The target was a HEPN domain-containing protein from Nostocales.

Target sequence: MEDYQAAFMERHTDTETLNPIRKIGAMHFGGVTIECLLKAIICNTLPGVTSQNLRTHSYAELLKQHNKLKSKIDNFSEVRKWLDQVENPMGQHFIDMRYSGIEPDELNYKRWLHAYQSIKSWLLRQATQL

Starting nanobody, numbered sequentially along the chain: QVQLVESGGSLVQPGGSLRLSCAASGRSFALLNVGWFRQAPGKEREFVAAINWNRGSTNYADSAKGRFTLSRDNTKNTVYLQMNSLKPDDTAVYYCAATTIETLVTTPEEYEYWGQGTQVTVSS

Modelled complex:
């Protein structure tokens, strides 16, 4: 059985280890980190949802499982922007970054990093309240 | 919601030892750091020590270094503060606090959740 709480902690550590030197890898693992965090929130706040129900890399599909969290995100455009930036760094899905050799420029990477840190912090705070 | 409950405070003689516990419950999976603060009568709440849940890294105030040790038991969602070589100056109410902030912050304002406190008295 998947342990999404442990996974998001490990993938966040991977992301921090790669940042700022290995930017492509950081964007990939940062996306995986937020995927794991969303899955952890769903499984820990909704009875009856298991990892079998959550086999996707799409944040939109995950949020369909958690109406309250989805509603909170939809009501704050800045949070929606952070989440979209993390899911789709450089205009492509974070999972596809593993096939990329194109380095982001510094401005685009800084924007991504801000979004990553912001959405991670925001989701953790929501998780304590849900 | 998140709840933090401290225990283990008591009266001890100078040079003695105590172990404080902070048990987390509720949505505690999202808490990244647990800290201990203390407040003596008439003084401001001051930082004692903090530990990161996932990495185990620690930060100790100068007054605690070498005498106090943090540890954690993930299976019980509990952080322990082992206090050795206790002095009268350590007399205070000890508070457990937790935050979703990743860095080992030392200011009370950066901690989102607080326990009720447990009294430690060091007196002959």

All structures and outcomes described here were computed rather than measured, and real binding may differ.

The first variant combined F29L and A30L in the binder's CDR1 with N54V in CDR2. In the starting design, which served as the initial reference, F29 lay among target residues Q5, A40, I41, N44 and A127, while A30 touched target L124 and N54 touched target M9. The variant ranked lower, and its position on the target became uncertain. Leucine may have filled the space of the aromatic ring poorly, but the effects of the three replacements could not be separated.

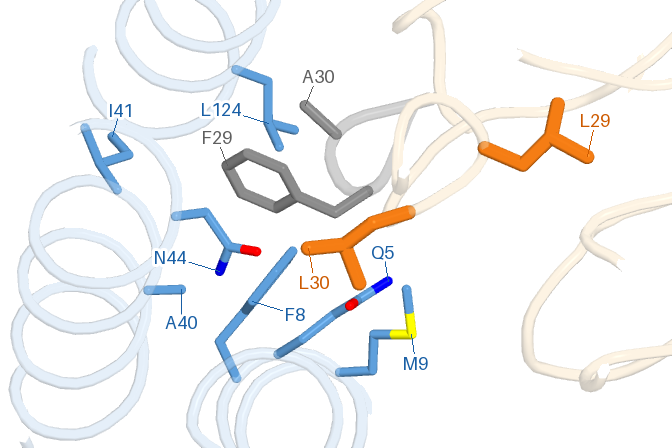
F29L and A30L laid onto the earlier pose near target Q5, I41 and L124, with old side chains in gray, new ones in orange and target residues in blue. Here and below, any dashes link polar atoms that lie close in one sampled model; the discussion ignores those that don't recur across predictions.

A30L was then made alone, enlarging the small side chain beside target L124. Computed binding went down. No reliable pose emerged, so there were no contacts to show why leucine was unfavorable in this setting.

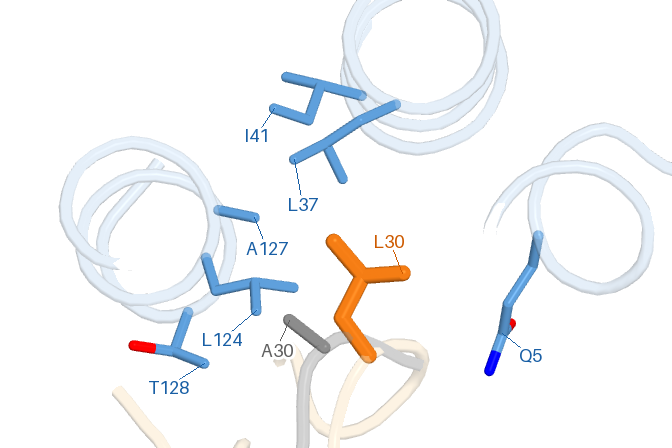
A30L with target residues including L124, A127 and T128.

Another variant joined F29L to R55K and Y113E. Besides the broadly contacting F29 ring, this altered R55 in CDR2, which formed a salt bridge with target E16, and Y113 in CDR3, which lay against target T128 and hydrogen-bonded to it. The result was a predicted loss, with no well-defined placement. Lysine kept the positive charge, so removal of the two aromatic rings was a plausible, though unproven, cause.

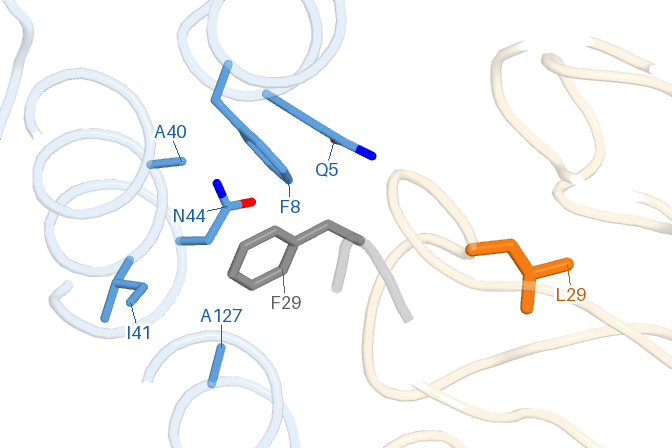
F29L laid onto the earlier pose among target Q5, F8, A40, I41, N44 and A127.

S57T added a methyl group to a CDR2 serine that had no lasting contact with the target. The variant ranked about level with the reference and was not retained. Threonine found no partner either, as might be expected outside the interface.

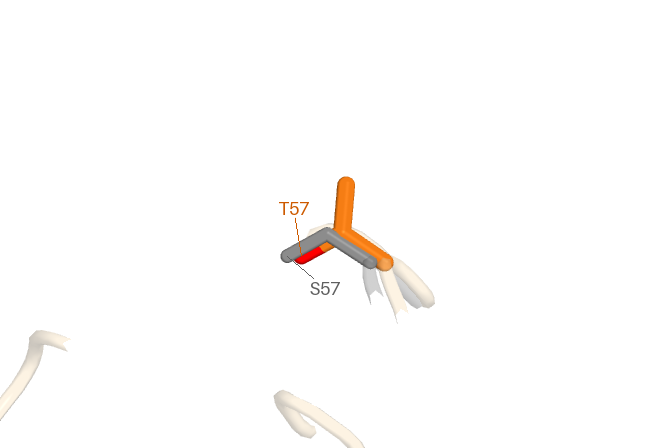
S57T, with no target residue near enough to be drawn.

S28V replaced a CDR1 serine that likewise made no consistent target contact. It outperformed the starting design in silico and became the reference. Valine itself did not engage the target, but neighboring R27 gained a hydrogen bond to the backbone of target N44 and stopped resting on A127. The benefit was probably indirect: a β-branched side chain restricts the backbone and may have favored a useful loop shape.

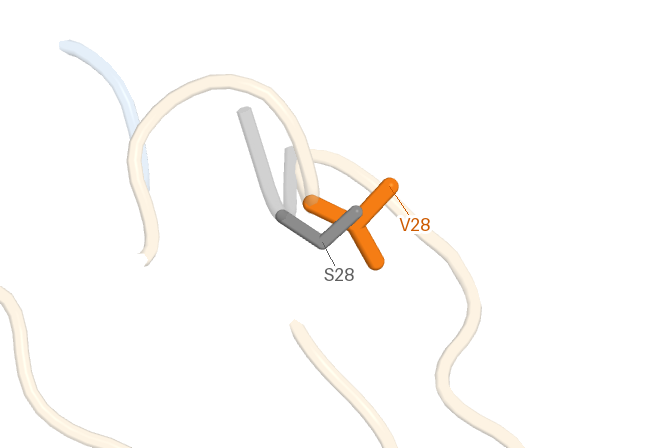
S28V, with no target residue within drawing range.

A30L was tried with V28 in place, where A30 now touched target A127. This variant was predicted to bind more weakly and was set aside. Leucine reached target L124 and T128, and the loop's contacts shifted: R27 hydrogen-bonded to the backbone of target A127, the V28 backbone bonded to target Q5, and F29 met target F8. Meanwhile, binder V2 and R27 lost contact with T128, and R27 also left target T45. In this background, the new contacts apparently did not repay the cost of accommodating leucine.

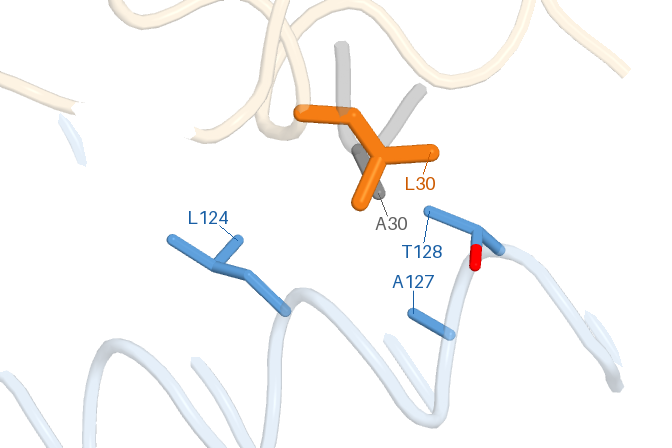
A30L beside target L124, A127 and T128.

S57T was repeated on the V28 reference, in which the serine still had no regular partner. Computed binding was essentially unchanged, and serine stayed. The threonine again remained clear of the interface.

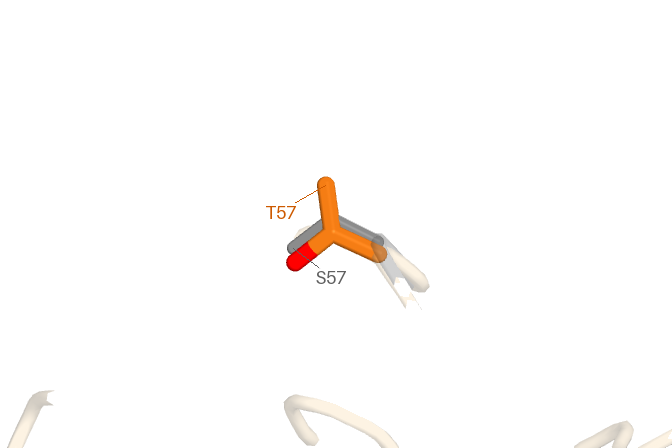
S57T, shown without target residues because none lay close enough.

T107R placed a long, positive side chain at a CDR3 position with no persistent target contact. There was no clear predicted gain or loss, and the reference stood. Arginine formed no stable interaction with the target, which probably explained why the added charge mattered little.

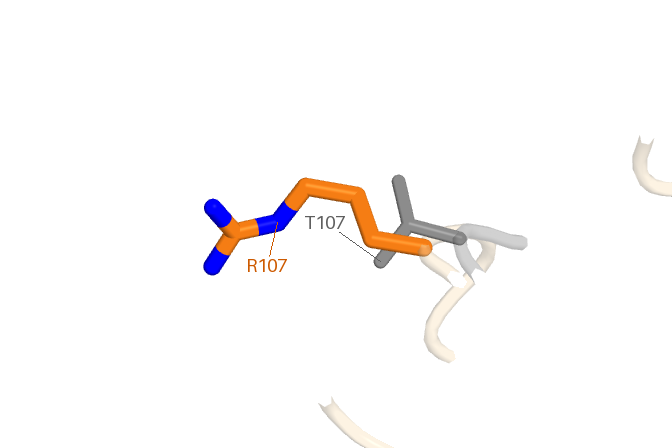
T107R, with no target residue close enough to appear.

L32R changed a CDR1 leucine that sat against target M9 and L124. Computed binding fell sharply, and the binder could no longer be placed with confidence. Both partners were nonpolar, so arginine probably sacrificed hydrophobic packing while bringing a charge into a place where it was hard to solvate.

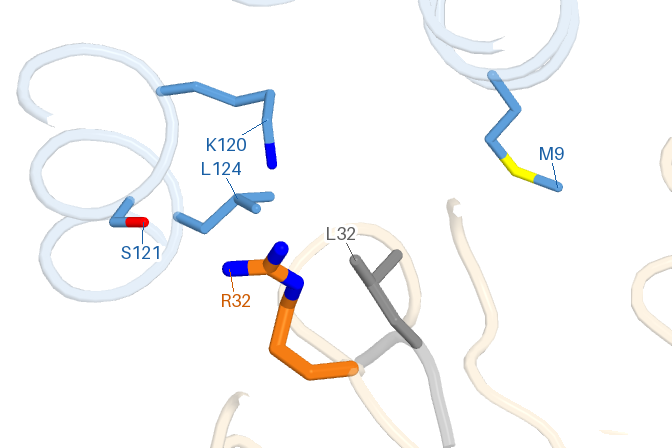
L32R near target M9, K120, S121 and L124.

N54D, T100V and E112R were introduced together. N54 had touched target M9, and in CDR3, T100 had touched target L124 and E112 target R125. The variant ranked far lower and had no dependable pose. Reversing the charge beside R125 could have caused repulsion, and aspartate may have suited the nonpolar M9 poorly, but no replacement was tested alone.

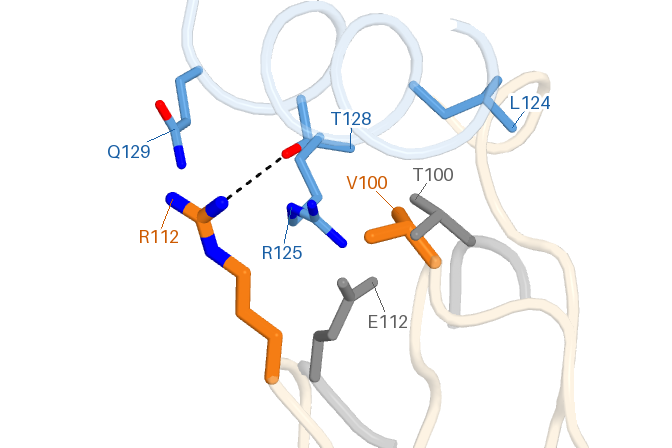
T100V and E112R near target L124, R125, T128 and Q129.

R27T, R55Q and E102L removed three charges. R27 had hydrogen-bonded to the target backbone at N44 and L130 and lain against T45 and T128. R55 had bonded to target T13, while E102 in CDR3 had made a hydrogen bond to target H12 and a salt bridge to K120. The combination underperformed in silico. T27 bonded only to the backbone of target A127, Q55 preserved the T13 bond, and L102 touched target F8, M9, H12, K120 and L124. The wider nonpolar contact apparently did not make up for the lost polar interactions and the reach of R27.

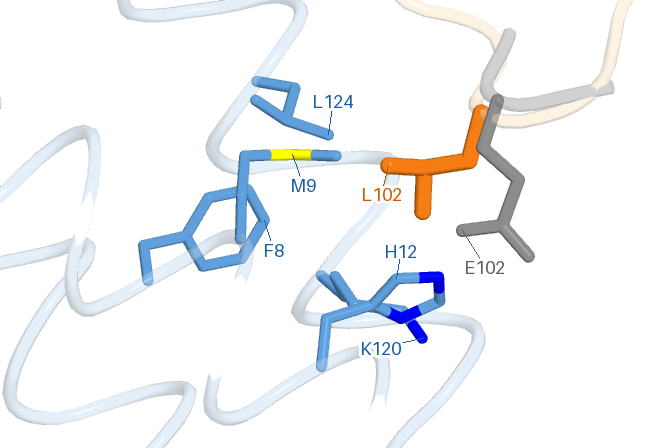
E102L among target F8, M9, H12, K120 and L124.

The next variant carried R27K, N54E and R55K, at positions that had respectively bonded to the target backbone, touched M9 and bonded to T13. It was predicted to bind much more weakly, and its contacts could not be assigned. Lysine retains arginine's charge but lacks its flat array of hydrogen-bond donors, which may have mattered, as may the negative charge introduced beside M9.

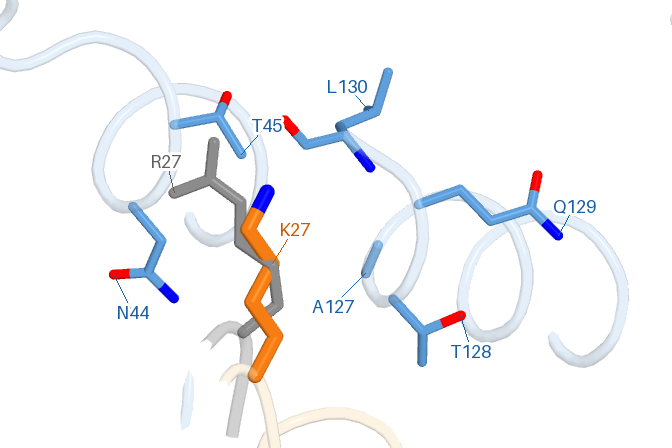
R27K with target residues including N44, T45, T128 and L130.

Y113P replaced the CDR3 tyrosine that both leaned on and hydrogen-bonded to target T128. A large predicted loss followed, leaving the pose unresolved. Proline removes the aromatic ring and hydroxyl, but it also constrains the backbone and lacks an amide hydrogen, so distortion at the base of the loop may have contributed.

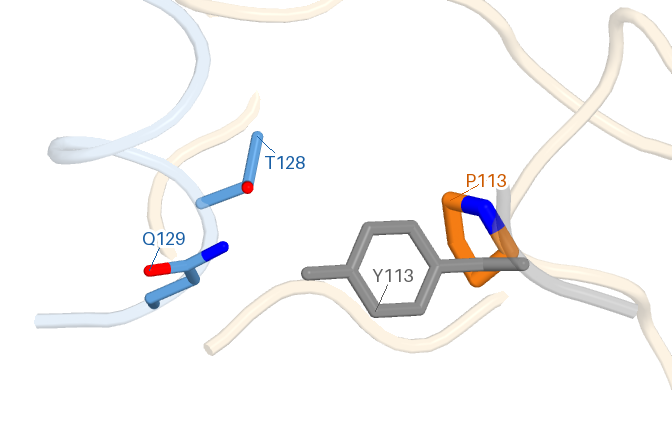
Y113P beside target T128 and Q129.

A30L was next combined with N33L and E112D. A30 had touched target A127 and E112 target R125, whereas N33 in CDR1 had no regular target partner. This variant ranked far higher and became the reference, with all three replacements carried forward. L30 lay against target L124, A127 and T128, L33 made no sustained target contact, and D112 only grazed T128. The backbones of binder G26 and V28 gained hydrogen bonds to target Q5, and R27 gained one to the A127 backbone. Contacts of V2 with T128, and of R27 with T45 and T128, disappeared.

Much of this rearrangement had also occurred when A30L alone was added to V28 and ranked lower, so the contacts did not fully explain the gain. N33L, E112D or both evidently made the difference, perhaps by altering how the loops were supported. Whether L30 itself helped in their company remained unknown.

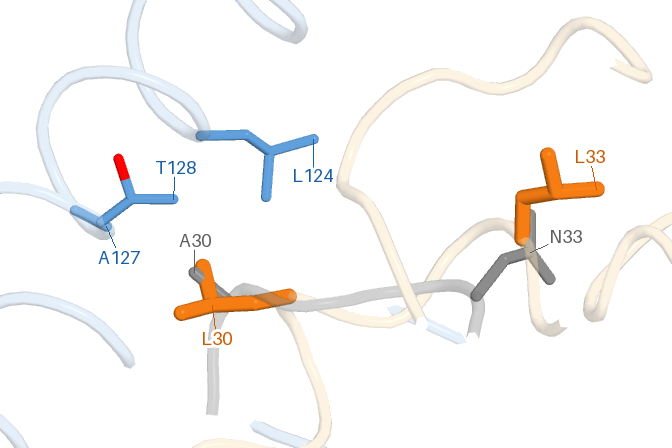
A30L and N33L with target L124, A127 and T128.

L32M, N54F and Y113H were made on this reference. L32 had rested against target M9 and L124, and Y113 against T128. N54 by now touched target H12 and hydrogen-bonded to T13 and the M9 backbone. Computed binding went down steeply, and the reference was kept. M32 touched F8 and L124, F54 lay on M9 and H12 without the hydrogen bonds, and H113 had no consistent contact. The lost bonds and tyrosine packing probably outweighed any relief from binder E102 no longer lying near the like-charged target E16, although individual contributions were unresolved.

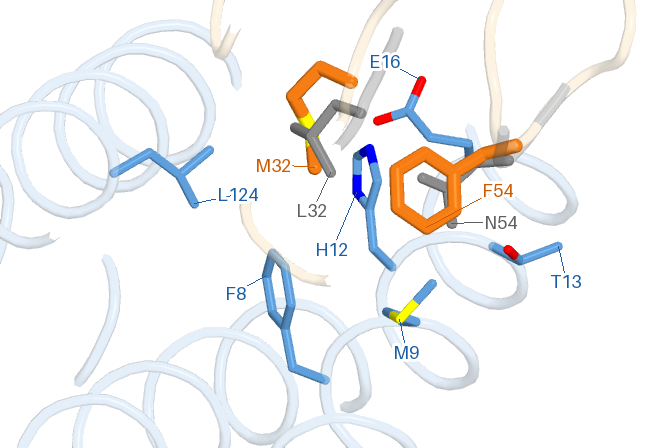
N54F and L32M near target F8, M9, H12, T13, E16 and L124.

The best design overall carried S28V, A30L, N33L and E112D. It ranked far higher than the starting nanobody, and its interface was predicted with confidence.

Final sequence: QVQLVESGGSLVQPGGSLRLSCAASGRVFLLLLVGWFRQAPGKEREFVAAINWNRGSTNYADSAKGRFTLSRDNTKNTVYLQMNSLKPDDTAVYYCAATTIETLVTTPEEYDYWGQGTQVTVSS

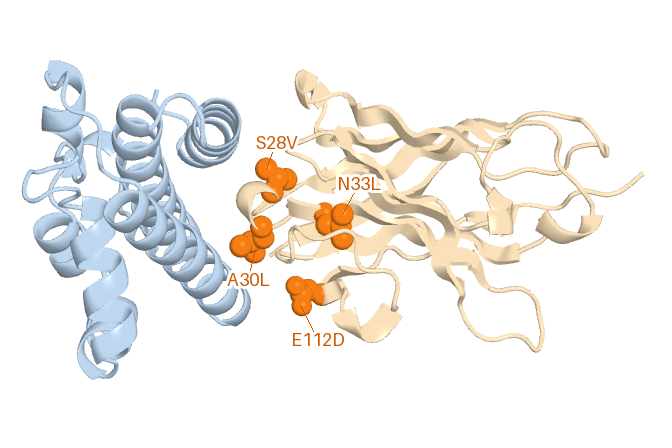
The whole final complex, with the target in pale blue, the binder in pale orange and side chains that differ from the start as orange spheres.

The predictions favored a binder whose CDR1 presented hydrophobic side chains to the target's helices. Aromatic F29 lay among target Q5, F8, L37, A40, I41, N44 and A127, and L32 spanned M9 and L124, which binder W53 and T100 also touched, respectively. Polar interactions surrounded this patch. The CDR1 backbone bonded to target Q5, R27 to the target backbone, and the small, neutral N54 to T13 and the M9 backbone. Positive R55 paired with target E16, negative E102 with K120 and H12, and aromatic Y113 covered T128.

Residues with little direct contact also counted: the predictions favored valine at binder position 28, and favored leucine at 30 only together with L33 and D112. The replacements tried at 57 and 107 made little difference. The clearest things to avoid were arginine at 32 and proline at 113, each a large predicted loss alone. Less certainly, because they were tested only in combinations, the predictions disfavored removing the F29 ring, replacing R27, N54 or R55, trading the E102 charge for nonpolar bulk, and placing a positive residue beside target R125.